# Substitutions in an antibody Fv against a Streptomyces hydrolase

The target, a Streptomyces alpha/beta hydrolase family protein: MTAGLVGVVLWQNSYDMDEQRVSIRHGGHTLHGVLAVPRDGRQRHGLVVYVHGDGPVDATHDDGYKPMWETNARAGYASLSWDKPGVAGAPGNWLDQSMDDRADEAAAAIAWARARPDIDGDRIGLWGASQAGWVLP

The starting Fv, numbered sequentially along each chain: VH: EVQLLESGGGLVQPGGSLRLSCAASGFTFNDGYFSWVRQAPGKGLEWVSAIDLLSSKTYYADSVKGRFTISRDNSKNTLYLQMNSLRAEDTAVYYCAKELDYQPYLQFWGQGTLVTVSS VL: DIQMTQSPSSLSASVGDRVTITCRASQSINYALNWYQQKPGKAPKLLIYAADNLASGVPSRFSGSGSGTDFTLTISSLQPEDFATYYCQQGDNDPQTFGQGTKVEIK

Co-folded model of the target and the binder:
């Protein structure tokens, strides 16, 4: 019974995308991220970088982002986000971040993404609570 | 291929100064995270300093803050470690090392240069 | 600072032996644990990154495991070229601290 129950629970919680733990150097800290990659057989994908709104938000917004990430994956786009400082065991404290600190963090994530062989560095967009849609064609 | 080559080590008296160089090749010198890591004779590895070429931000271990300065010269593809107020405990082989694409692990290492601080 | 404690500090083993080295962090470092090999007179060489990822060109007899605070490097069948000192290193937060090292010697 336990093996069958675990299989059903795992099946019900899966999304049509490949999720990877990723680690991104940002200054004296490591960003603890999740990269969701399409299962469409392509070698390179465009990317949406998710920038959190206010509050202590982890990389997936308690998995609340995953339906959007799955939609993007079905359209051929990877998705990336990371834990805010001090959230989910990440170093630092998100309450101490300035607007410039958040911008520097996103720039580091973009630089990291452009170096990946499976990301098309010319097709990276930003998503945020105060921003809608894609930023870079 | 990425290559790192340290130079500038030698014998210096306590209180003296020395500048180490790390010549870098095999990549464009406009971004990257570089570290200086040292190893005292018969001892383990100790992280000393780092620079992020993208942001130009620098970082130091407490043991060297105020005495050591990491810097760069983009025209020469070279990193520097200026070491002032040297102490006997700074005696070590100094390695220059680089992360792979801002991933927090040191993929590329130079061969090291020996600094000896003794009277 | 995050302290990294390796065990054992040294060990003797024969070619073909299975070797296990452990590393404990003083606080959680998630998966940000790297392993390096160093031979006398040479620079360290990366073996394992992010706890369990084999670096390019590293033989498959090396493997890593663990998360949080407890990590393990395993050499499944020790070869003559594997006699070296091994270091763990946390990459989660500066200062990026190393363990004190584990020397693997010929028995």
């Amino acid at each position: 019974m336990t093996a069958g129950l675990v299989g059903v629970v795992l099946w019900q919680n899966s999304y049509d995308m490949d999720e990877q733990r990723v680690s991104i150097r940002h200054g004296g800290h490591t960003l603890h991220g999740v990269l969701a990659v399409p299962r469409d057989g392509r070698q390179r994908h465009g990317l949406v970088v998710y920038v959190h709104g206010d509050g202590p938000v982890d990389a997936t917004h308690d998995d609340g982002y995953k339906p959007m990430w799955e939609t993007n994956a079905r359209a051929g786009y990877a998705s990336l986000s990371w834990d805010k400082p001090g959230v989910a065991g990440a170093p630092g404290n998100w309450l101490d971040q300035s607007m410039d600190d958040r911008a520097d963090e996103a720039a580091a994530a973009i630089a990291w993404a452009r170096a990946r062989p499976d990301i098309d560095g010319d097709r990276i967009g930003l998503w945020g609570a105060s921003q809608a849609g894609w930023v870079l064609p | 291929e990425v290559q790192l080559l340290e130079s500038g080590g030698g014998l210096v008296q306590p209180g003296g100064s020395l500048r180490l160089s790390c010549a870098a090749s095999g990549f464009t010198f406009n971004d990257g995270y570089f570290s200086w890591v040292r190893q005292a004779p018969g001892k383990g590895l100790e992280w000393v300093s780092a620079i992020d070429l993208l942001s130009s931000k620098t970082y130091y271990a407490d043991s060297v803050k105020g005495r050591f300065t990491i810097s760069r010269d983009n025209s020469k593809n070279t990193l520097y470690l200026q070491m002032n107020s040297l102490r006997a405990e700074d005696t070590a082989v100094y390695y220059c090392a680089k992360e792979l694409d801002y991933q927090p692990y040191l993929q590329f290492w130079g061969q090291g240069t020996l600094v000896t601080v003794s009277s | 600072d995050i302290q990294m404690t390796q065990s054992p500090s040294s060990l003797s083993a024969s070619v073909g032996d299975r070797v296990t080295i452990t590393c404990r962090a003083s606080q959680s470092i998630n998966y940000a644990l790297n392993w390096y090999q160093q031979k006398p007179g040479k620079a360290p060489k990366l073996l394992i990154y992010a706890a369990d990822n084999l670096a390019s060109g590293v033989p498959s007899r090396f493997s890593g495991s663990g998360s949080g605070t407890d990590f393990t490097l395993t050499i499944s069948s020790l070869q003559p070229e594997d006699f070296a000192t091994y270091y763990c290193q946390q990459g989660d937060n500066d200062p990026q601290t190393f363990g004190q090292g584990t020397k693997v010697e010929i028995k």

All structures and binding outcomes here are computed, and none has been tested by experiment.

## Mutant 1

Q: What is the verdict on heavy Tyr33Leu/Tyr102Thr: tighter, looser or the same binding?

A: Far looser, by prediction. In the starting design, our baseline, both tyrosines lie against target Arg25, and heavy Tyr102 also makes a backbone-to-backbone hydrogen bond with it. The mutant cannot be placed reliably. Aromatic rings suit arginine's flat, charged group, so losing them may be costly.

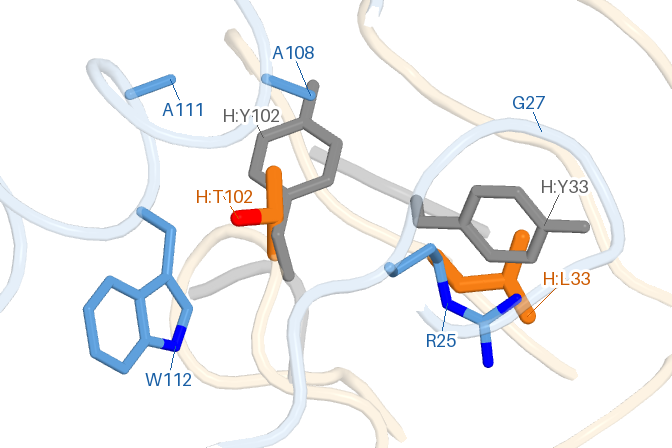
Heavy Tyr33Leu/Tyr102Thr near target Arg25 and Trp112, with old side chains gray, new ones orange and target residues blue. The close-ups each come from a single predicted structure, whose polar contacts are dashed; some don't hold up in repeat predictions, and the text doesn't count them.

## Mutant 2

Q: Is heavy Gln103Tyr predicted to bind better than, worse than or the same as the baseline?

A: Worse. The glutamine only grazes target Ser23 and Trp112, whereas the tyrosine packs against Trp112. Heavy Tyr102 also gains target Ala111, and heavy Pro104 reaches target Arg25. These added contacts do not explain the decline.

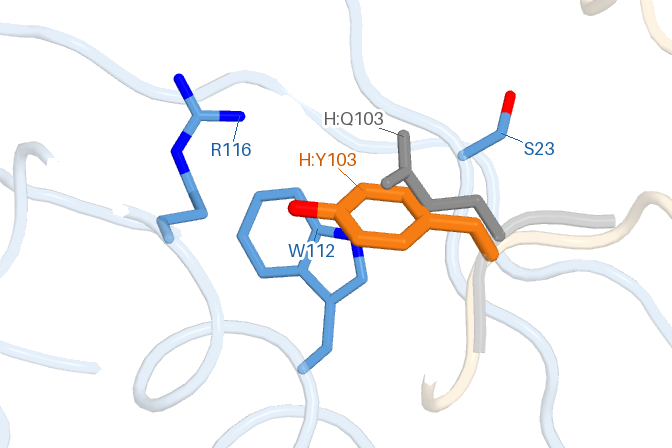
Heavy Gln103Tyr with target Ser23, Trp112 and Arg116.

## Mutant 3

Q: Weaker or stronger: the binder with heavy Tyr59Leu/Tyr102Ser?

A: Weaker, as computed. Heavy Tyr59 normally covers target Gly27 and Gly28, whose lack of side chains lets a ring approach closely, while heavy Tyr102 holds target Arg25. Both rings go at once and the resulting pose is uncertain, so their effects cannot be separated.

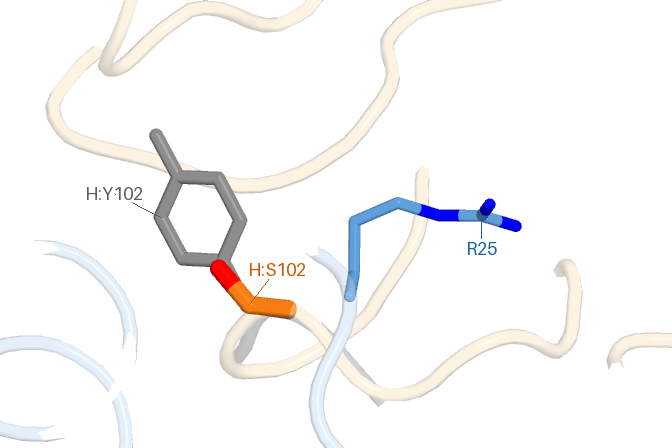
Heavy Tyr102Ser, laid onto the baseline pose, beside target Arg25.

## Mutant 4

Q: Assume light Asn93Gly is introduced. Is binding predicted to drop?

A: Yes, it is predicted to drop. The asparagine brushes target Gly28, His29 and Pro91. Glycine loses only the touch on Pro91, and light Gln96 gains a hydrogen bond to target Arg25. The contacts explain little, though glycine may make this binding loop too flexible.

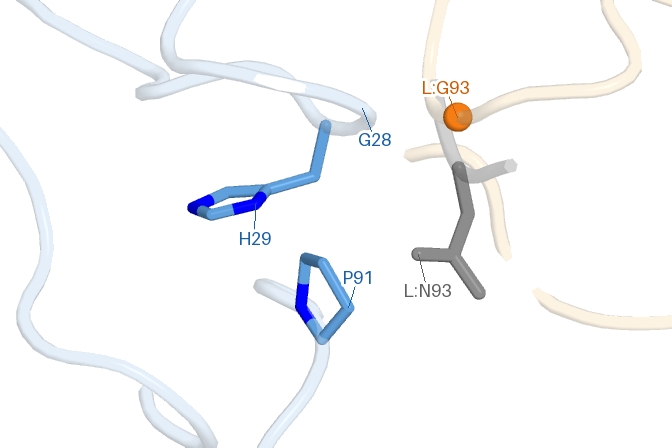
Light Asn93Gly with target Gly28, His29 and Pro91.

## Mutant 5

Q: Might heavy Tyr59Ser/Gln103Pro be expected to bind more poorly?

A: Yes, much poorer binding is expected, and no dependable pose emerges. Serine is probably too small to replace the ring over target Gly27 and Gly28. Heavy Gln103 only skims target Ser23 and Trp112, but proline could distort the neighboring backbone that bonds to target Arg25.

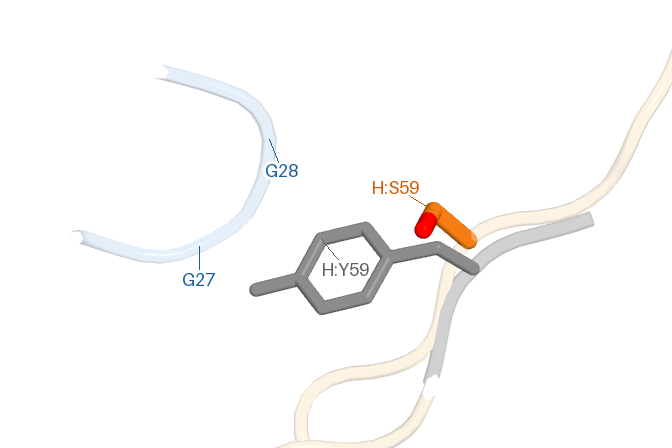
Heavy Tyr59Ser, laid onto the baseline pose, with target Gly27 and Gly28.

## Mutant 6

Q: Does heavy Pro104Tyr sacrifice binding strength?

A: No, predicted strength is roughly preserved. Proline rests on target Ser23 and Thr30. Tyrosine instead meets target Arg25 and His29 and hydrogen bonds to the Gly28 and His29 backbone.

Elsewhere, heavy Tyr102 trades packing on target Arg25 for Ala111 and Trp112, heavy Tyr59 leaves target Gly27, and light Asn30 loses its hydrogen bond to target His32. Gains and losses seem to cancel, and the baseline stays.

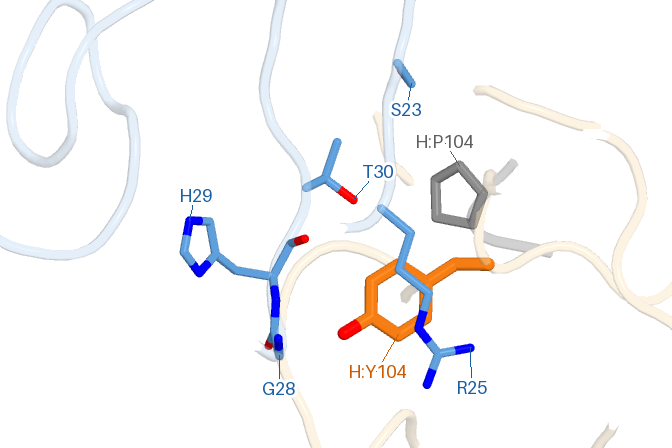
Heavy Pro104Tyr among target Ser23, Arg25, Gly28, His29 and Thr30.

## Mutant 7

Q: Give a verdict on heavy Tyr102Gly: tighter, looser or the same?

A: Far looser in the prediction, with no trustworthy placement. This substitution isolates heavy position 102. Glycine could in principle keep the backbone hydrogen bond with target Arg25, so the loss suggests that the ring's packing, or a less flexible backbone, is needed too.

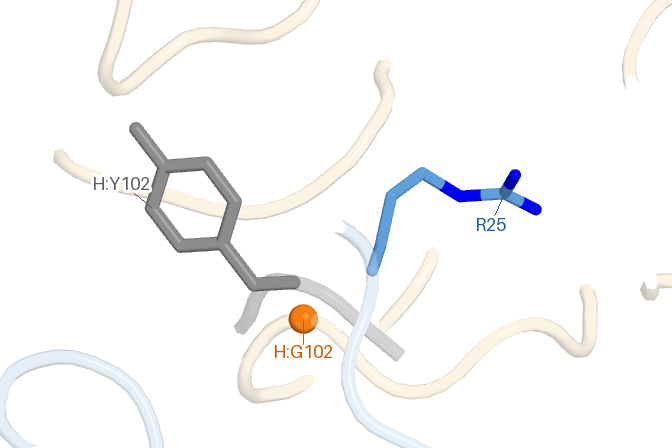
Heavy Tyr102Gly beside target Arg25.

## Mutant 8

Q: Is heavy Tyr102Lys/light Asp92Phe better, worse or the same for binding?

A: Much worse, as modeled, and the pose is unresolved. Lysine would put a positive charge beside target Arg25. Light Asp92 pairs its backbone with target Thr30 and hydrogen bonds to target His32, a polar role that phenylalanine's side chain cannot fill. Either change could be responsible.

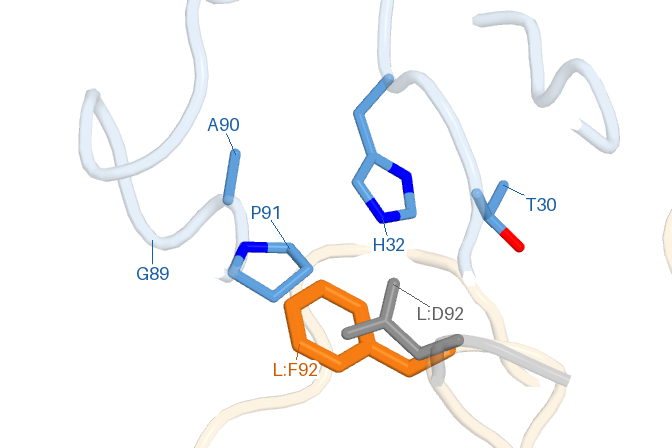
Light Asp92Phe near target Thr30, His32 and Pro91.

## Mutant 9

Q: Weaker or stronger: the binder with heavy Asp101Glu/light Asp94Asn?

A: Weaker, by prediction. Heavy Glu101 still sits against target Ala115. Light Asn94 keeps the packing and backbone bond with target Gly28 but, being neutral, loses the salt bridge to target Arg25. Light Asn30 also loses its hydrogen bond to target His32. These losses may outweigh new contacts from light Gln96 to target Arg25 and heavy Tyr102 to target Ala111.

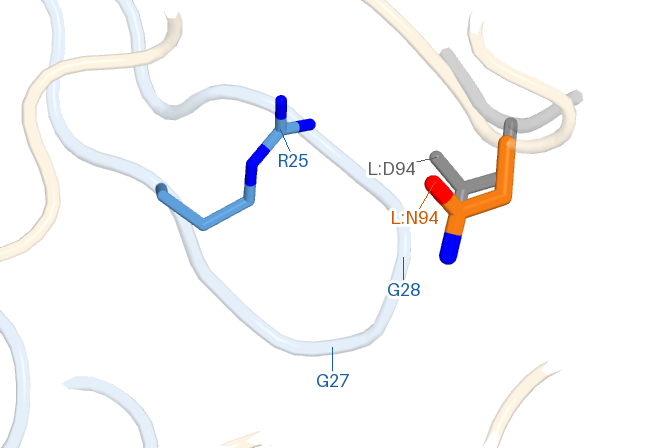
Light Asp94Asn with target Arg25, Gly27 and Gly28.

## Mutant 10

Q: Suppose heavy Tyr33Val/Tyr102Val is introduced. Is binding predicted to drop?

A: Yes, a steep drop is predicted, and the complex has no reliable arrangement. Both rings on target Arg25 give way to short, branched side chains. As in mutant 1, smaller nonaromatic residues appear unable to stand in for this pair.

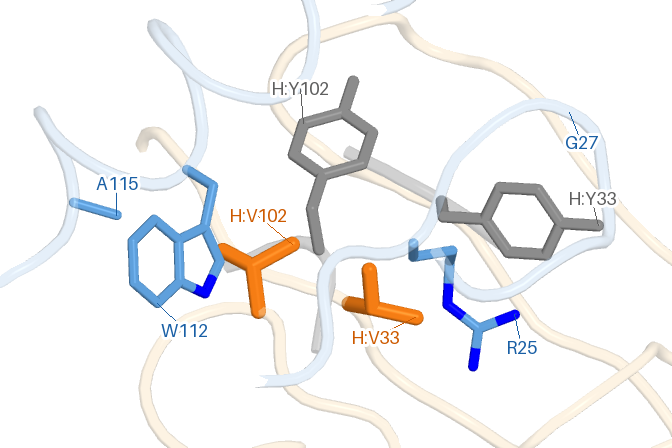
Heavy Tyr33Val/Tyr102Val near target Arg25, Gly27, Trp112 and Ala115.

## Mutant 11

Q: Might heavy Asp101Glu/light Asn93Tyr bind more poorly?

A: Yes, poorer binding is expected. Heavy Glu101 retains target Ala115, light Tyr93 turns a faint touch on target Pro91 into packing, and light Gln96 gains a hydrogen bond to target Arg25. Nothing here accounts for the loss. Heavy Asp101Glu is shared with mutant 9, but neither isolates it.

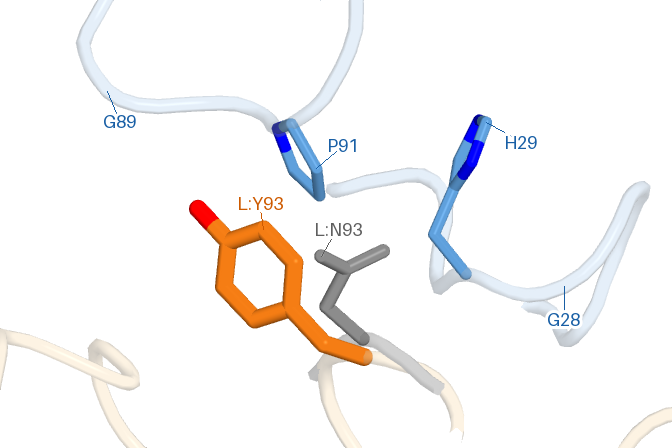
Light Asn93Tyr with target Gly28, His29, Gly89 and Pro91.

## Mutant 12

Q: Does heavy Asp101Tyr/Tyr102Trp sacrifice binding strength?

A: No, predicted strength improves, and this becomes the baseline. Heavy Trp102 keeps the backbone bond and packing with target Arg25 while reaching Ala111 and Trp112 on the target helix. Heavy Tyr101 extends from target Ala115 to Arg116 and Pro117, and its backbone hydrogen bonds to target Trp112.

Heavy Asp31 also meets target Ala115, and light Gln96 meets target Arg25. The larger rings plausibly cover strand and helix more fully, though neither earns the credit alone.

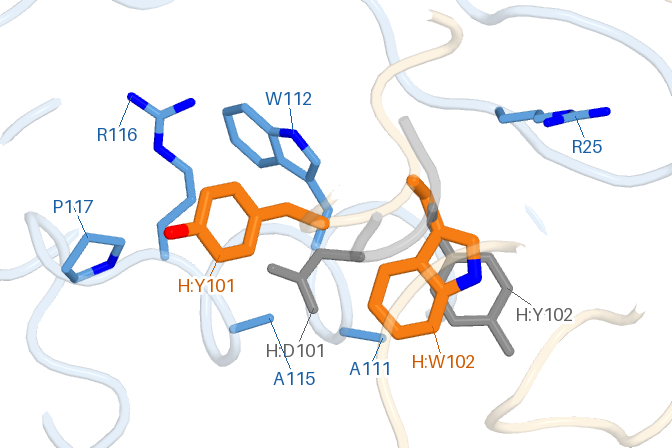
Heavy Asp101Tyr/Tyr102Trp with target Arg25, Ala111, Trp112 and Ala115 through Pro117.

## Mutant 13

Q: What is the verdict on light Asn30Lys/Tyr31Leu: tighter, looser or the same?

A: Looser, as computed. Light Lys30 stays against target His32 and adds a salt bridge to target Asp83 and contacts with Ala88 and Gly89. Light Leu31, like the tyrosine, lies on target Arg21, but light Asp52 loses its salt bridge to that arginine. That loss may contribute, although the contacts give no clear explanation.

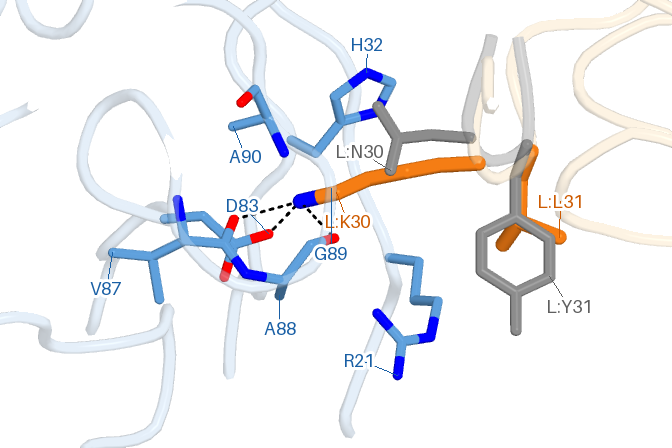
Light Asn30Lys/Tyr31Leu near target Arg21, His32, Asp83 and Ala88.

## Mutant 14

Q: Is heavy Tyr33Glu/light Ile29Leu better than, worse than or the same as the baseline?

A: Worse, by prediction. Heavy Glu33 replaces ring packing on target Arg25 with a salt bridge, while heavy Glu99 loses its own, so the acids may compete. Light Gly91 gains a backbone bond to that arginine, but heavy Asp31 and Tyr101 lose target Ala115 and Arg116, respectively. Light position 29 gives up a marginal touch on target His32.

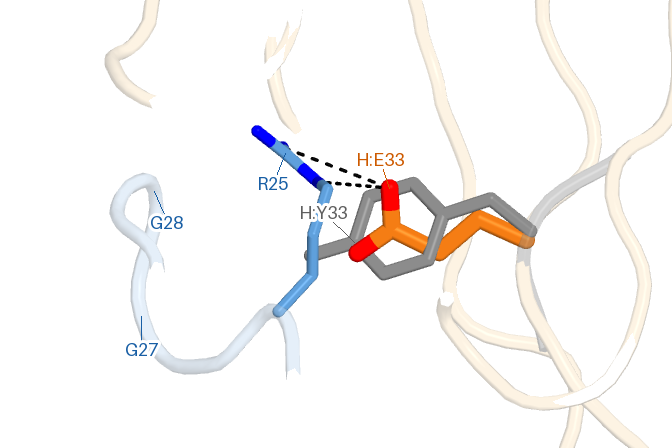
Heavy Tyr33Glu with target Arg25, Gly27 and Gly28.

## Mutant 15

Q: Weaker or stronger: the binder with heavy Asp52Tyr?

A: Stronger, as modeled, and the substitution joins the baseline. The aspartate has no stable target contact, whereas tyrosine lies along target Arg25, His26 and Gly27, apparently filling unused space.

Heavy Tyr59 gains a hydrogen bond to the target Gly28 backbone, heavy Trp102 reaches target Ala108, and heavy Pro104 reaches target Ile24. The gain comes despite heavy Asp31 leaving target Ala115 and heavy Tyr101 leaving target Trp112 and Arg116.

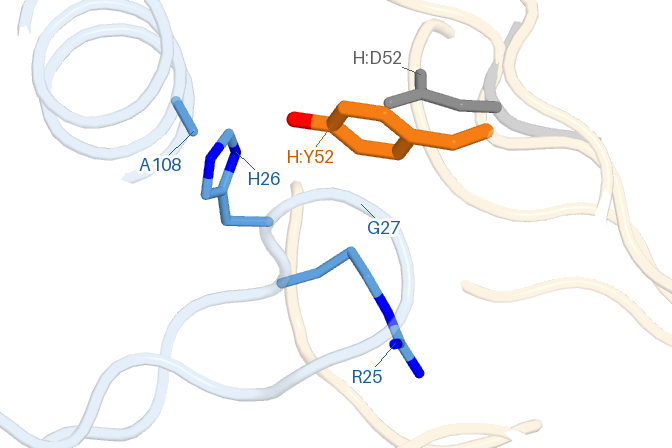
Heavy Asp52Tyr, with the old binder laid onto the new pose, near target Arg25, His26, Gly27 and Ala108.

## Mutant 16

Q: Assume heavy Tyr101Asp/light Tyr31Asp is introduced. Is binding predicted to drop?

A: No, it is predicted to rise, and both substitutions carry forward. Heavy position 101 returns to aspartate, still against target Ala115. Light Asp31 exchanges packing on target Arg21 for a hydrogen bond to target Ser23. Light Asn30 gains bonds to target Ser23 and the Val22 backbone, and the light Gly91 backbone bonds to target Arg25.

Heavy Pro104 loses target Ile24 and Arg25, and light Asp52 loses its bridge to target Arg21, which therefore seems dispensable. Small polar residues may fit this strand better, though the two substitutions are not separated.

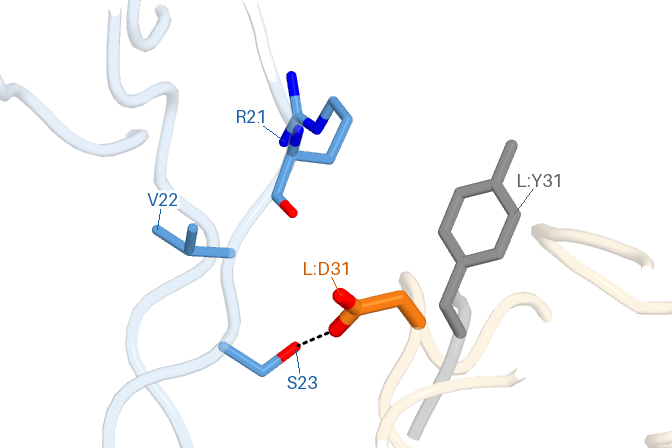
Light Tyr31Asp with target Arg21, Val22 and Ser23.

## Mutant 17

Q: Might heavy Asp31Thr be expected to bind more poorly?

A: Yes, far poorer binding is expected, and the mutant has no convincing pose. Heavy Asp31 makes no lasting target contact in the baseline, so contacts do not explain this. An effect on loop shape or charge is possible.

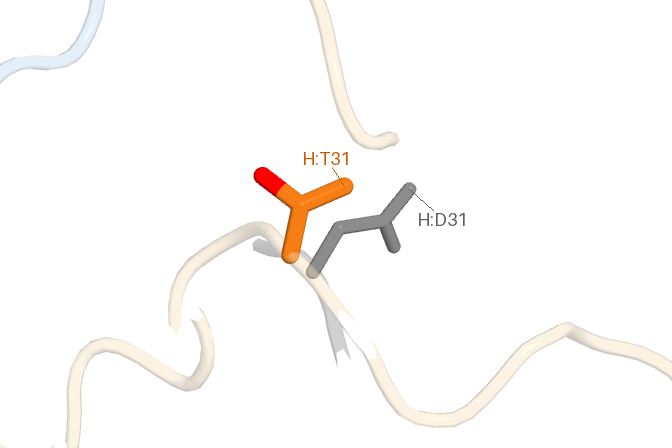
Heavy Asp31Thr laid onto the baseline pose, with no target residue close enough to draw.

## What the predictions favor

The best design is mutant 16, predicted to bind far better than the start, with a confidently modeled interface. It carries heavy Asp52Tyr/Tyr102Trp and light Tyr31Asp: VH: EVQLLESGGGLVQPGGSLRLSCAASGFTFNDGYFSWVRQAPGKGLEWVSAIYLLSSKTYYADSVKGRFTISRDNSKNTLYLQMNSLRAEDTAVYYCAKELDWQPYLQFWGQGTLVTVSS VL: DIQMTQSPSSLSASVGDRVTITCRASQSINDALNWYQQKPGKAPKLLIYAADNLASGVPSRFSGSGSGTDFTLTISSLQPEDFATYYCQQGDNDPQTFGQGTKVEIK

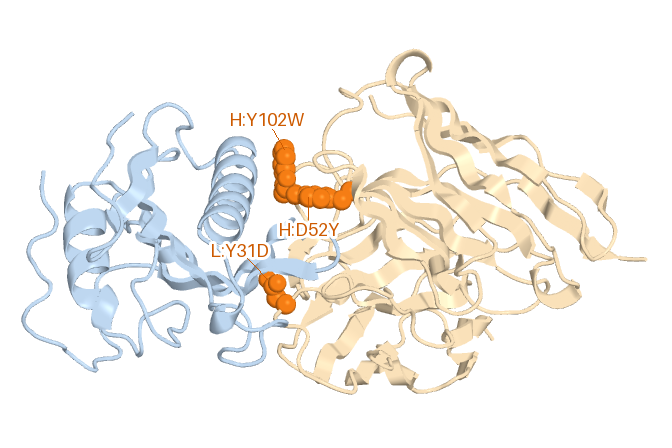
The final complex, with the target pale blue, the binder pale orange and side chains that differ from the start as orange spheres.

The predictions favor surrounding target Arg25 with aromatic rings at heavy 33, 52 and 102, plus an acid at heavy 99. Tryptophan at heavy 102 also spans to the target helix, while heavy Tyr59 covers the target's Gly27 and Gly28 loop. Aspartate suffices at heavy 101.

On the light chain, they favor small polar residues at 30 and 31 for hydrogen bonding around target Ser23. Light Asp92 and Asp94 pair backbones with target Thr30 and Gly28, although the initial Asp94 salt bridge is absent from the final model.

They disfavor nonaromatic residues at heavy 102, glycine at light 93 and threonine at heavy 31. Replacing the rings at heavy 33 or 59 also looks risky, on evidence from paired substitutions only. Extra contacts at the margins, as with heavy Tyr103, do not by themselves mean better predicted binding.